A single tryptophan lies among the aromatic strand residues of this site on a MoaF-related domain-containing protein from Nocardia, with loops rich in glycine and polar side chains completing the surface. The binder is a nanobody, numbered sequentially along its chain. Structures and binding effects alike are computed, not measured, and may be mistaken.

Target sequence: MKRISTLVTATAVVALNLAGCSSATAGPETTPYGGHFIAKIDNGVVFDLRFTPDGKQLTYRYLAGGHGEETVDPVIAKVGGQTYLITWFEPKTGFTVSHVENYTDHKVDLTWSYTRPDGTHALDLHTATIETAE

Starting nanobody: QVQLQESGGGLVQAGGSLRLSCAASGTTISDRAVGWYRQAPGKERELVASIFFDVIKNYADSVKGRFTISRDNAKNTVYLQMNSLKPEDTAVYYCAVSEKPYSMSASDFGYWGQGTQVTVSS

At the outset, the binder's CDR2 lies against the target's Phe95, Trp112 and Tyr114 and reaches the loop bearing His67. CDR3 meets the target's Lys92, Phe95, Tyr114 and Pro117. Each round alters the current lead, initially this starting design.

Carrying asparagine in place of Ile56, in CDR2, the binder forms a far weaker predicted interaction. Isoleucine rests against the target's Phe95, Trp112 and Tyr114, whereas the variant finds no reliable pose. An amide probably gives up water here without adequate compensation.

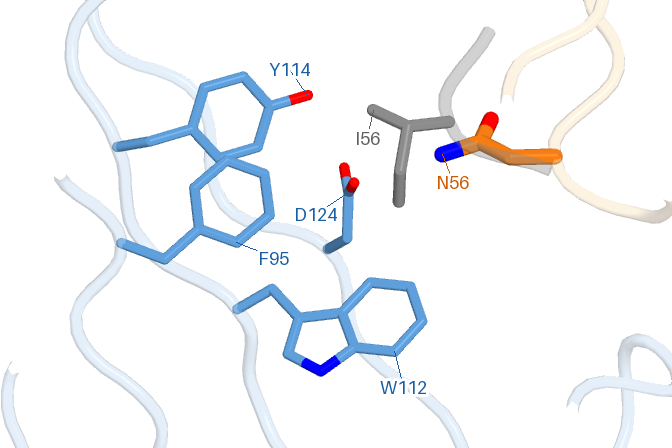
Asparagine (orange) in place of Ile56 (gray), with the target's Phe95, Trp112, Tyr114 and Asp124 (blue). Throughout, dashed lines are the polar contacts of just the one model drawn; the description keeps to bonds found in a majority of the models.

With leucine in place of Phe52, also in CDR2, the predicted association seems to hold. Leucine keeps the target's Phe95 but lets go of Thr93, which the binder's Tyr102 picks up. The ring appears dispensable, though the current lead stays unchanged.

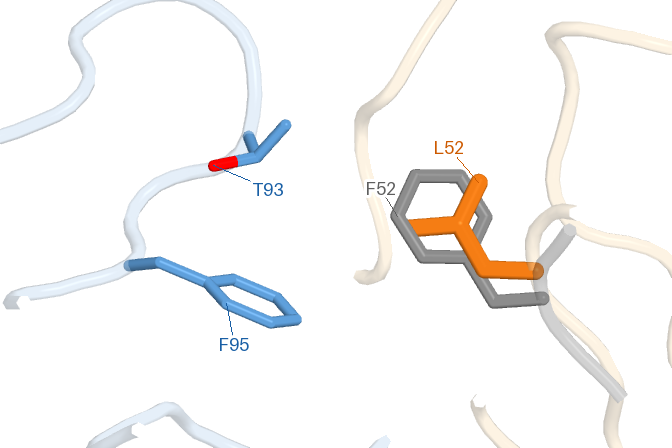
Leucine in place of Phe52, beside the target's Thr93 and Phe95.

Applied to the current lead, glutamate in place of Ser50 strongly disfavors modelled binding. This CDR2 serine only grazes the target's Pro117, and the variant cannot be placed with confidence. A longer, charged side chain may be hard to accommodate beside the proline.

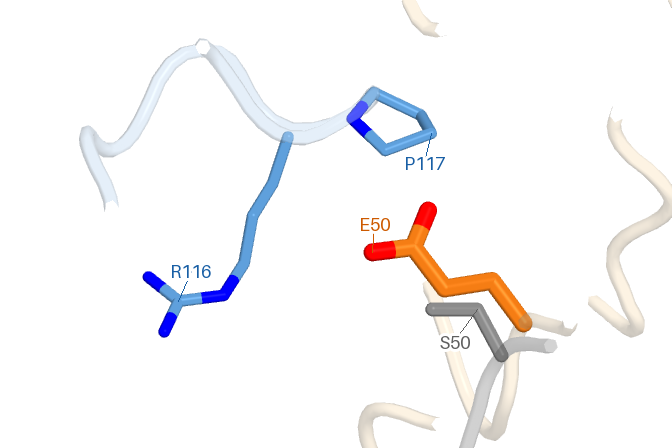
Glutamate in place of Ser50, near the target's Arg116 and Pro117.

For the binder carrying arginine in place of Ile56, predicted association is heavily disfavored. No dependable pose replaces isoleucine's fit against the three target aromatics. Arginine can stack on rings, but the cost of burying its charge plausibly dominates.

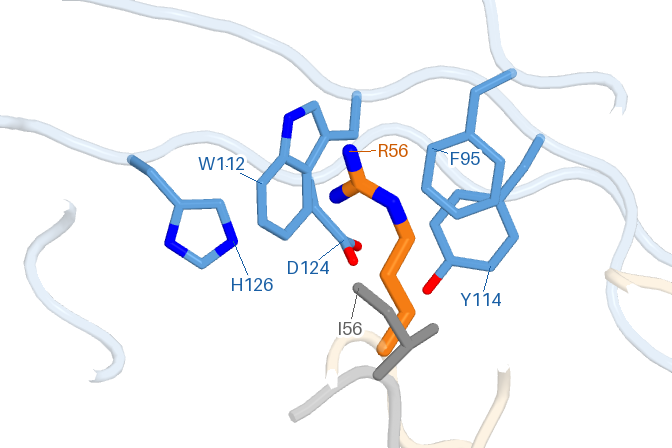
Arginine in place of Ile56, overlaid on the earlier pose, with the target's Phe95, Trp112, Tyr114, Asp124 and His126.

Introducing glutamine in place of Asn58, in CDR2, decreases the expected affinity. Asparagine hydrogen-bonds to the target's Tyr114 and Arg116, while glutamine leaves the pose uncertain. Since both are amides, the extra methylene may put the polar group out of register.

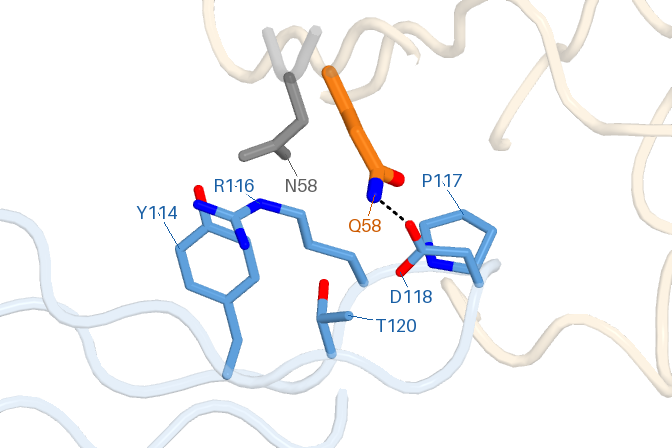
Glutamine in place of Asn58, near the target's Tyr114, Arg116, Pro117 and Asp118.

Carrying phenylalanine in place of Ile56, the binder forms a stronger predicted interaction and becomes the current lead. The target partners remain Phe95, Trp112 and Tyr114, which a broad, flat ring presumably fits better. The binder's Asp54 gains a backbone-to-backbone hydrogen bond with the target's Gly65, and its Tyr102 reaches Thr93. Meanwhile its Val55 leaves the target's Asn43, and its Asn58 loses the bond to Tyr114.

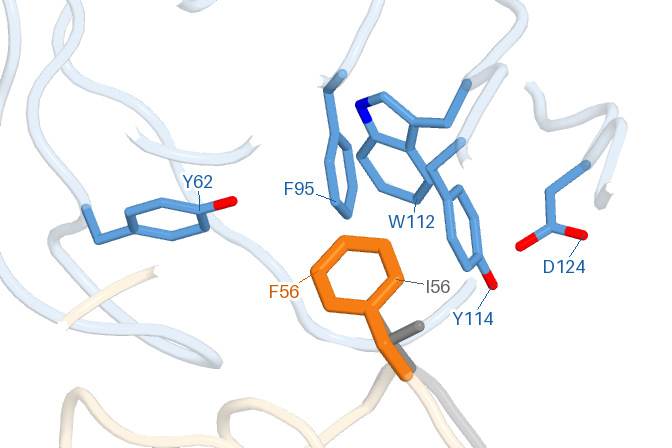
Phenylalanine in place of Ile56, among the target's Tyr62, Phe95, Trp112 and Tyr114.

With histidines in place of both Phe53 and Asn58, the predicted association seems to improve, and the pair is carried forward. In CDR2, His53 preserves phenylalanine's contacts with the target's Tyr62, Gly66 and His67, adding a hydrogen bond to the His67 backbone. His58 keeps the bonds that asparagine by now makes to the target's Arg116 and Asp118. The binder's Ser30 and framework Asn73 also engage His67, while its Tyr102 and Ala106 lose contacts. Neither change can be credited alone.

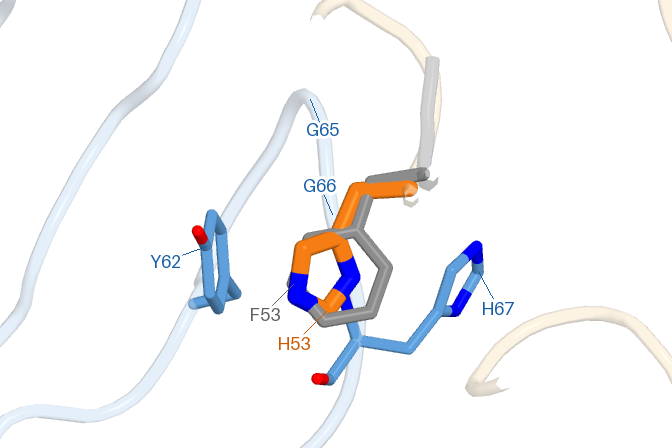
Histidine in place of Phe53, beside the target's Tyr62, Gly65, Gly66 and His67.

Applied to the current lead, alanine in place of Phe56 disfavors modelled binding. Of the three target aromatics, the methyl group reaches only Tyr114. The binder's Val55 picks up Tyr62 and Phe95, apparently without making up for the ring, and two hydrogen bonds to the target's His67 disappear.

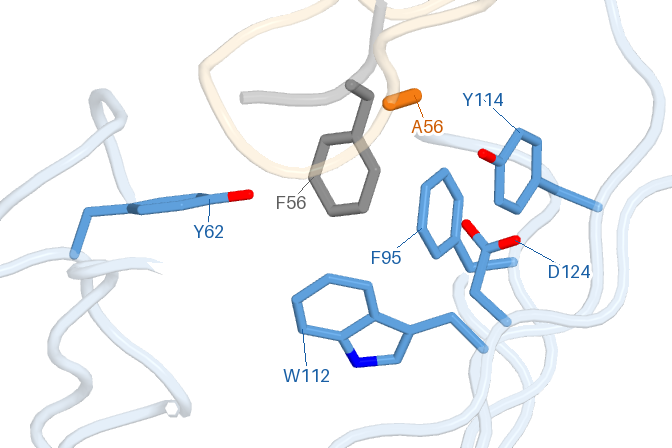
Alanine in place of Phe56, among the target's Tyr62, Phe95, Trp112 and Tyr114.

For the binder carrying leucine in place of Phe56, predicted association is disfavored relative to the current lead. Leucine retains the target's Phe95 and Trp112 but misses Tyr114, suggesting that nonpolar character needs the right shape to go with it.

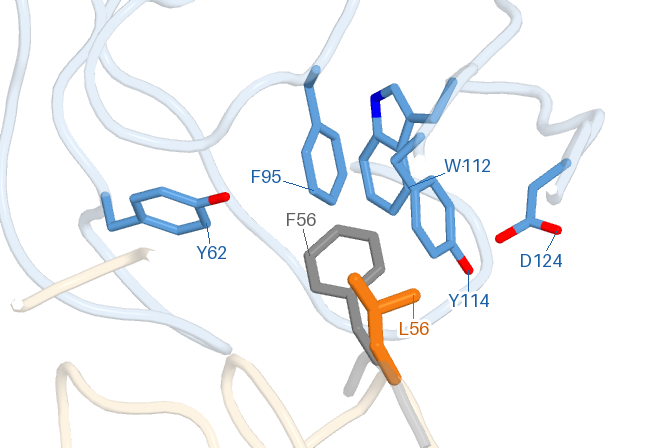
Leucine in place of Phe56, with the target's Phe95, Trp112 and Tyr114.

Introducing threonine in place of Asp54 leaves the expected affinity about the same, and aspartate stays. Both make the backbone-to-backbone bond with the target's Gly65, and threonine trades packing on that glycine for another hydrogen bond. This CDR2 position seems to act mainly through its main chain.

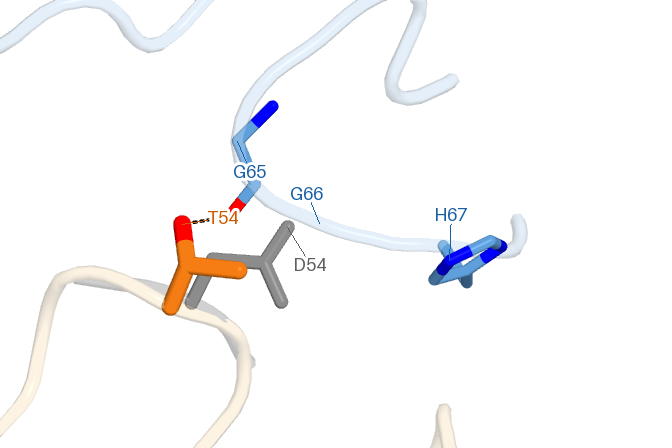
Threonine in place of Asp54, beside the target's Gly65, Gly66 and His67.

Carrying methionine in place of Phe56, the binder forms a far weaker predicted interaction. Methionine still touches all three target aromatics, although the binder's His53 and Val55 lose their packing against His67 and Val45, respectively. The contacts hardly explain so large a drop; a flexible chain may support CDR2 less well than a ring.

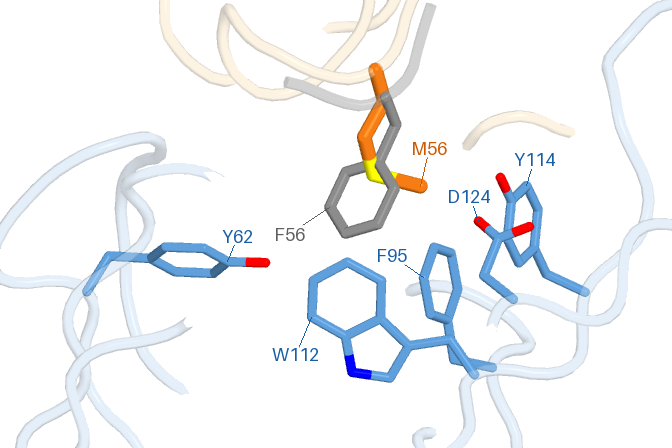
Methionine in place of Phe56, with the target's Phe95, Trp112 and Tyr114.

With aspartates in place of both Ser30 and His58, the predicted association seems to deteriorate. In CDR1, Asp30 lies against the target's His67 as serine does. Asp58 forms a salt bridge with the target's Arg116 but forfeits histidine's hydrogen bonds to Arg116 and Asp118. Proximity to that acidic Asp118 could offset the bridge, though either change might be responsible.

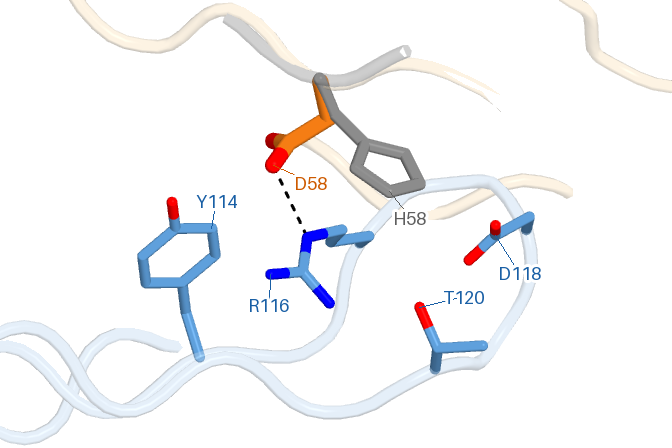
Aspartate in place of His58, near the target's Tyr114, Arg116, Asp118 and Thr120.

Applied to the current lead, tyrosine in place of Phe56 disfavors modelled binding. It keeps the target's Phe95 and Trp112 and hydrogen-bonds to Tyr62, but loses Tyr114. Accommodating the hydroxyl may draw the ring from its better seat.

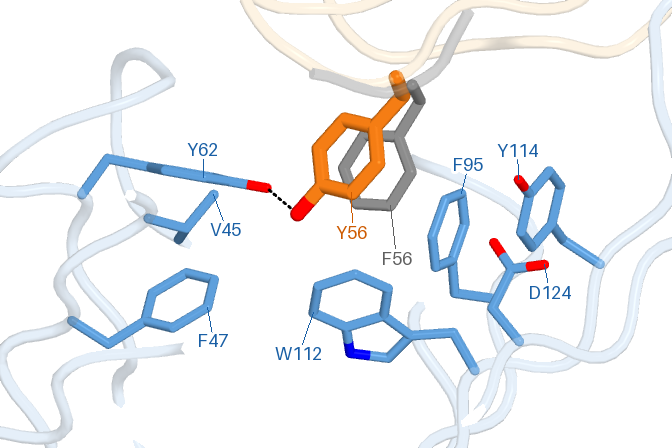
Tyrosine in place of Phe56, among the target's Val45, Phe47, Tyr62, Phe95, Trp112 and Tyr114.

For the binder carrying aspartate in place of Ser50, predicted association is heavily disfavored. Serine now sits against the target's Pro117, and the variant has no trustworthy pose. The shorter acid fares like glutamate, which points to charge as well as bulk.

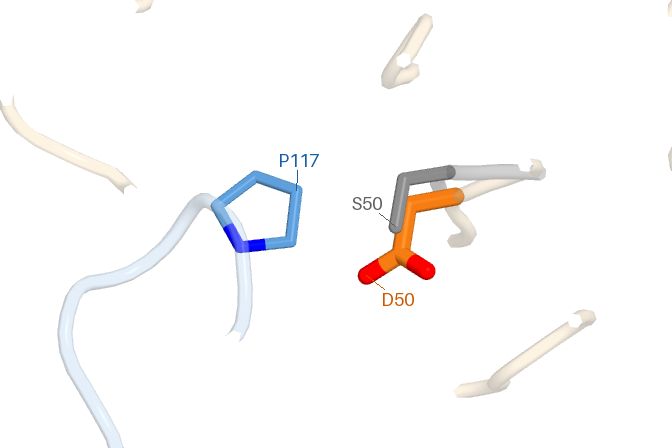
Aspartate in place of Ser50, beside the target's Pro117.

Introducing glutamine in place of Tyr102, in CDR3, increases the expected affinity, and the variant becomes the current lead. Tyrosine touches only the target's Lys92, while glutamine touches Thr93 too. A slender, neutral side chain may settle more easily against this polar loop.

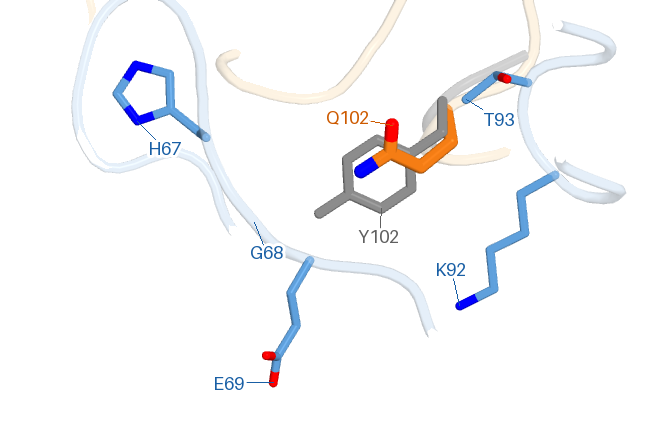
Glutamine in place of Tyr102, near the target's His67, Glu69, Lys92 and Thr93.

Carrying glutamate in place of Asp54, the binder forms a predicted interaction that roughly matches the current lead's, so aspartate remains. Glutamate preserves the contacts with the target's Gly65 and adds hydrogen bonds to the Gly66 backbone and His67. These may merely replace bonds to water.

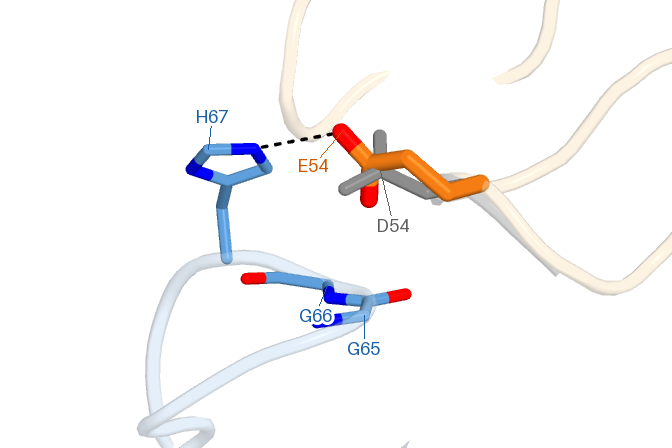
Glutamate in place of Asp54, beside the target's Gly65, Gly66 and His67.

With arginine in place of Gln102, the predicted association seems to deteriorate sharply. Glutamine's packing against the target's Lys92 and Thr93 gives way to a positive charge close to the lysine, making repulsion the likely cause.

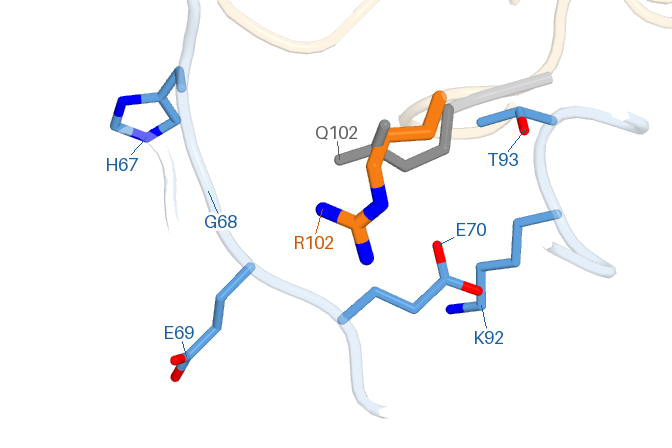
Arginine in place of Gln102, near the target's Glu69, Glu70, Lys92 and Thr93.

The best design overall carries His53, Phe56, His58 and Gln102. It has a confidently modelled interface and is predicted to bind far better than the starting nanobody.

Final nanobody: QVQLQESGGGLVQAGGSLRLSCAASGTTISDRAVGWYRQAPGKERELVASIFHDVFKHYADSVKGRFTISRDNAKNTVYLQMNSLKPEDTAVYYCAVSEKPQSMSASDFGYWGQGTQVTVSS

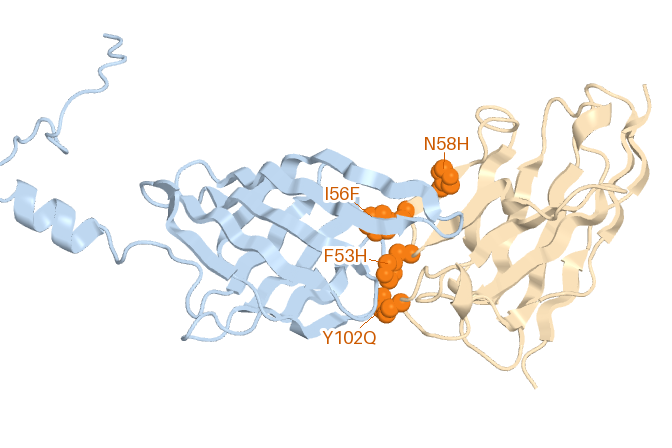
The final complex, with the target pale blue, the binder pale orange and the changed side chains as orange spheres.

Against this target, the predictions favor a plain aromatic ring at binder position 56, spanning the target's Phe95, Trp112 and Tyr114. Smaller, more flexible, polar and charged alternatives all fall short of phenylalanine, as does tyrosine. Nearby, binder position 52 accepts either phenylalanine or leucine. The binder's Leu47, Met104 and Phe109 supply nonpolar contact around the target's Pro117, though their importance is untested.

At the surrounding loops, the predictions favor side chains that can hydrogen-bond without a fixed charge: histidines together at binder positions 53 and 58, facing the target's His67 and its Arg116 and Asp118, and glutamine at 102. Binder position 54 holds the target's Gly65 through its backbone and tolerates aspartate, threonine or glutamate, while position 50 does best as the small, neutral serine. The predictions argue against acids at 50, glutamine at 58, paired aspartates at 30 and 58, and a positive charge beside the target's Lys92.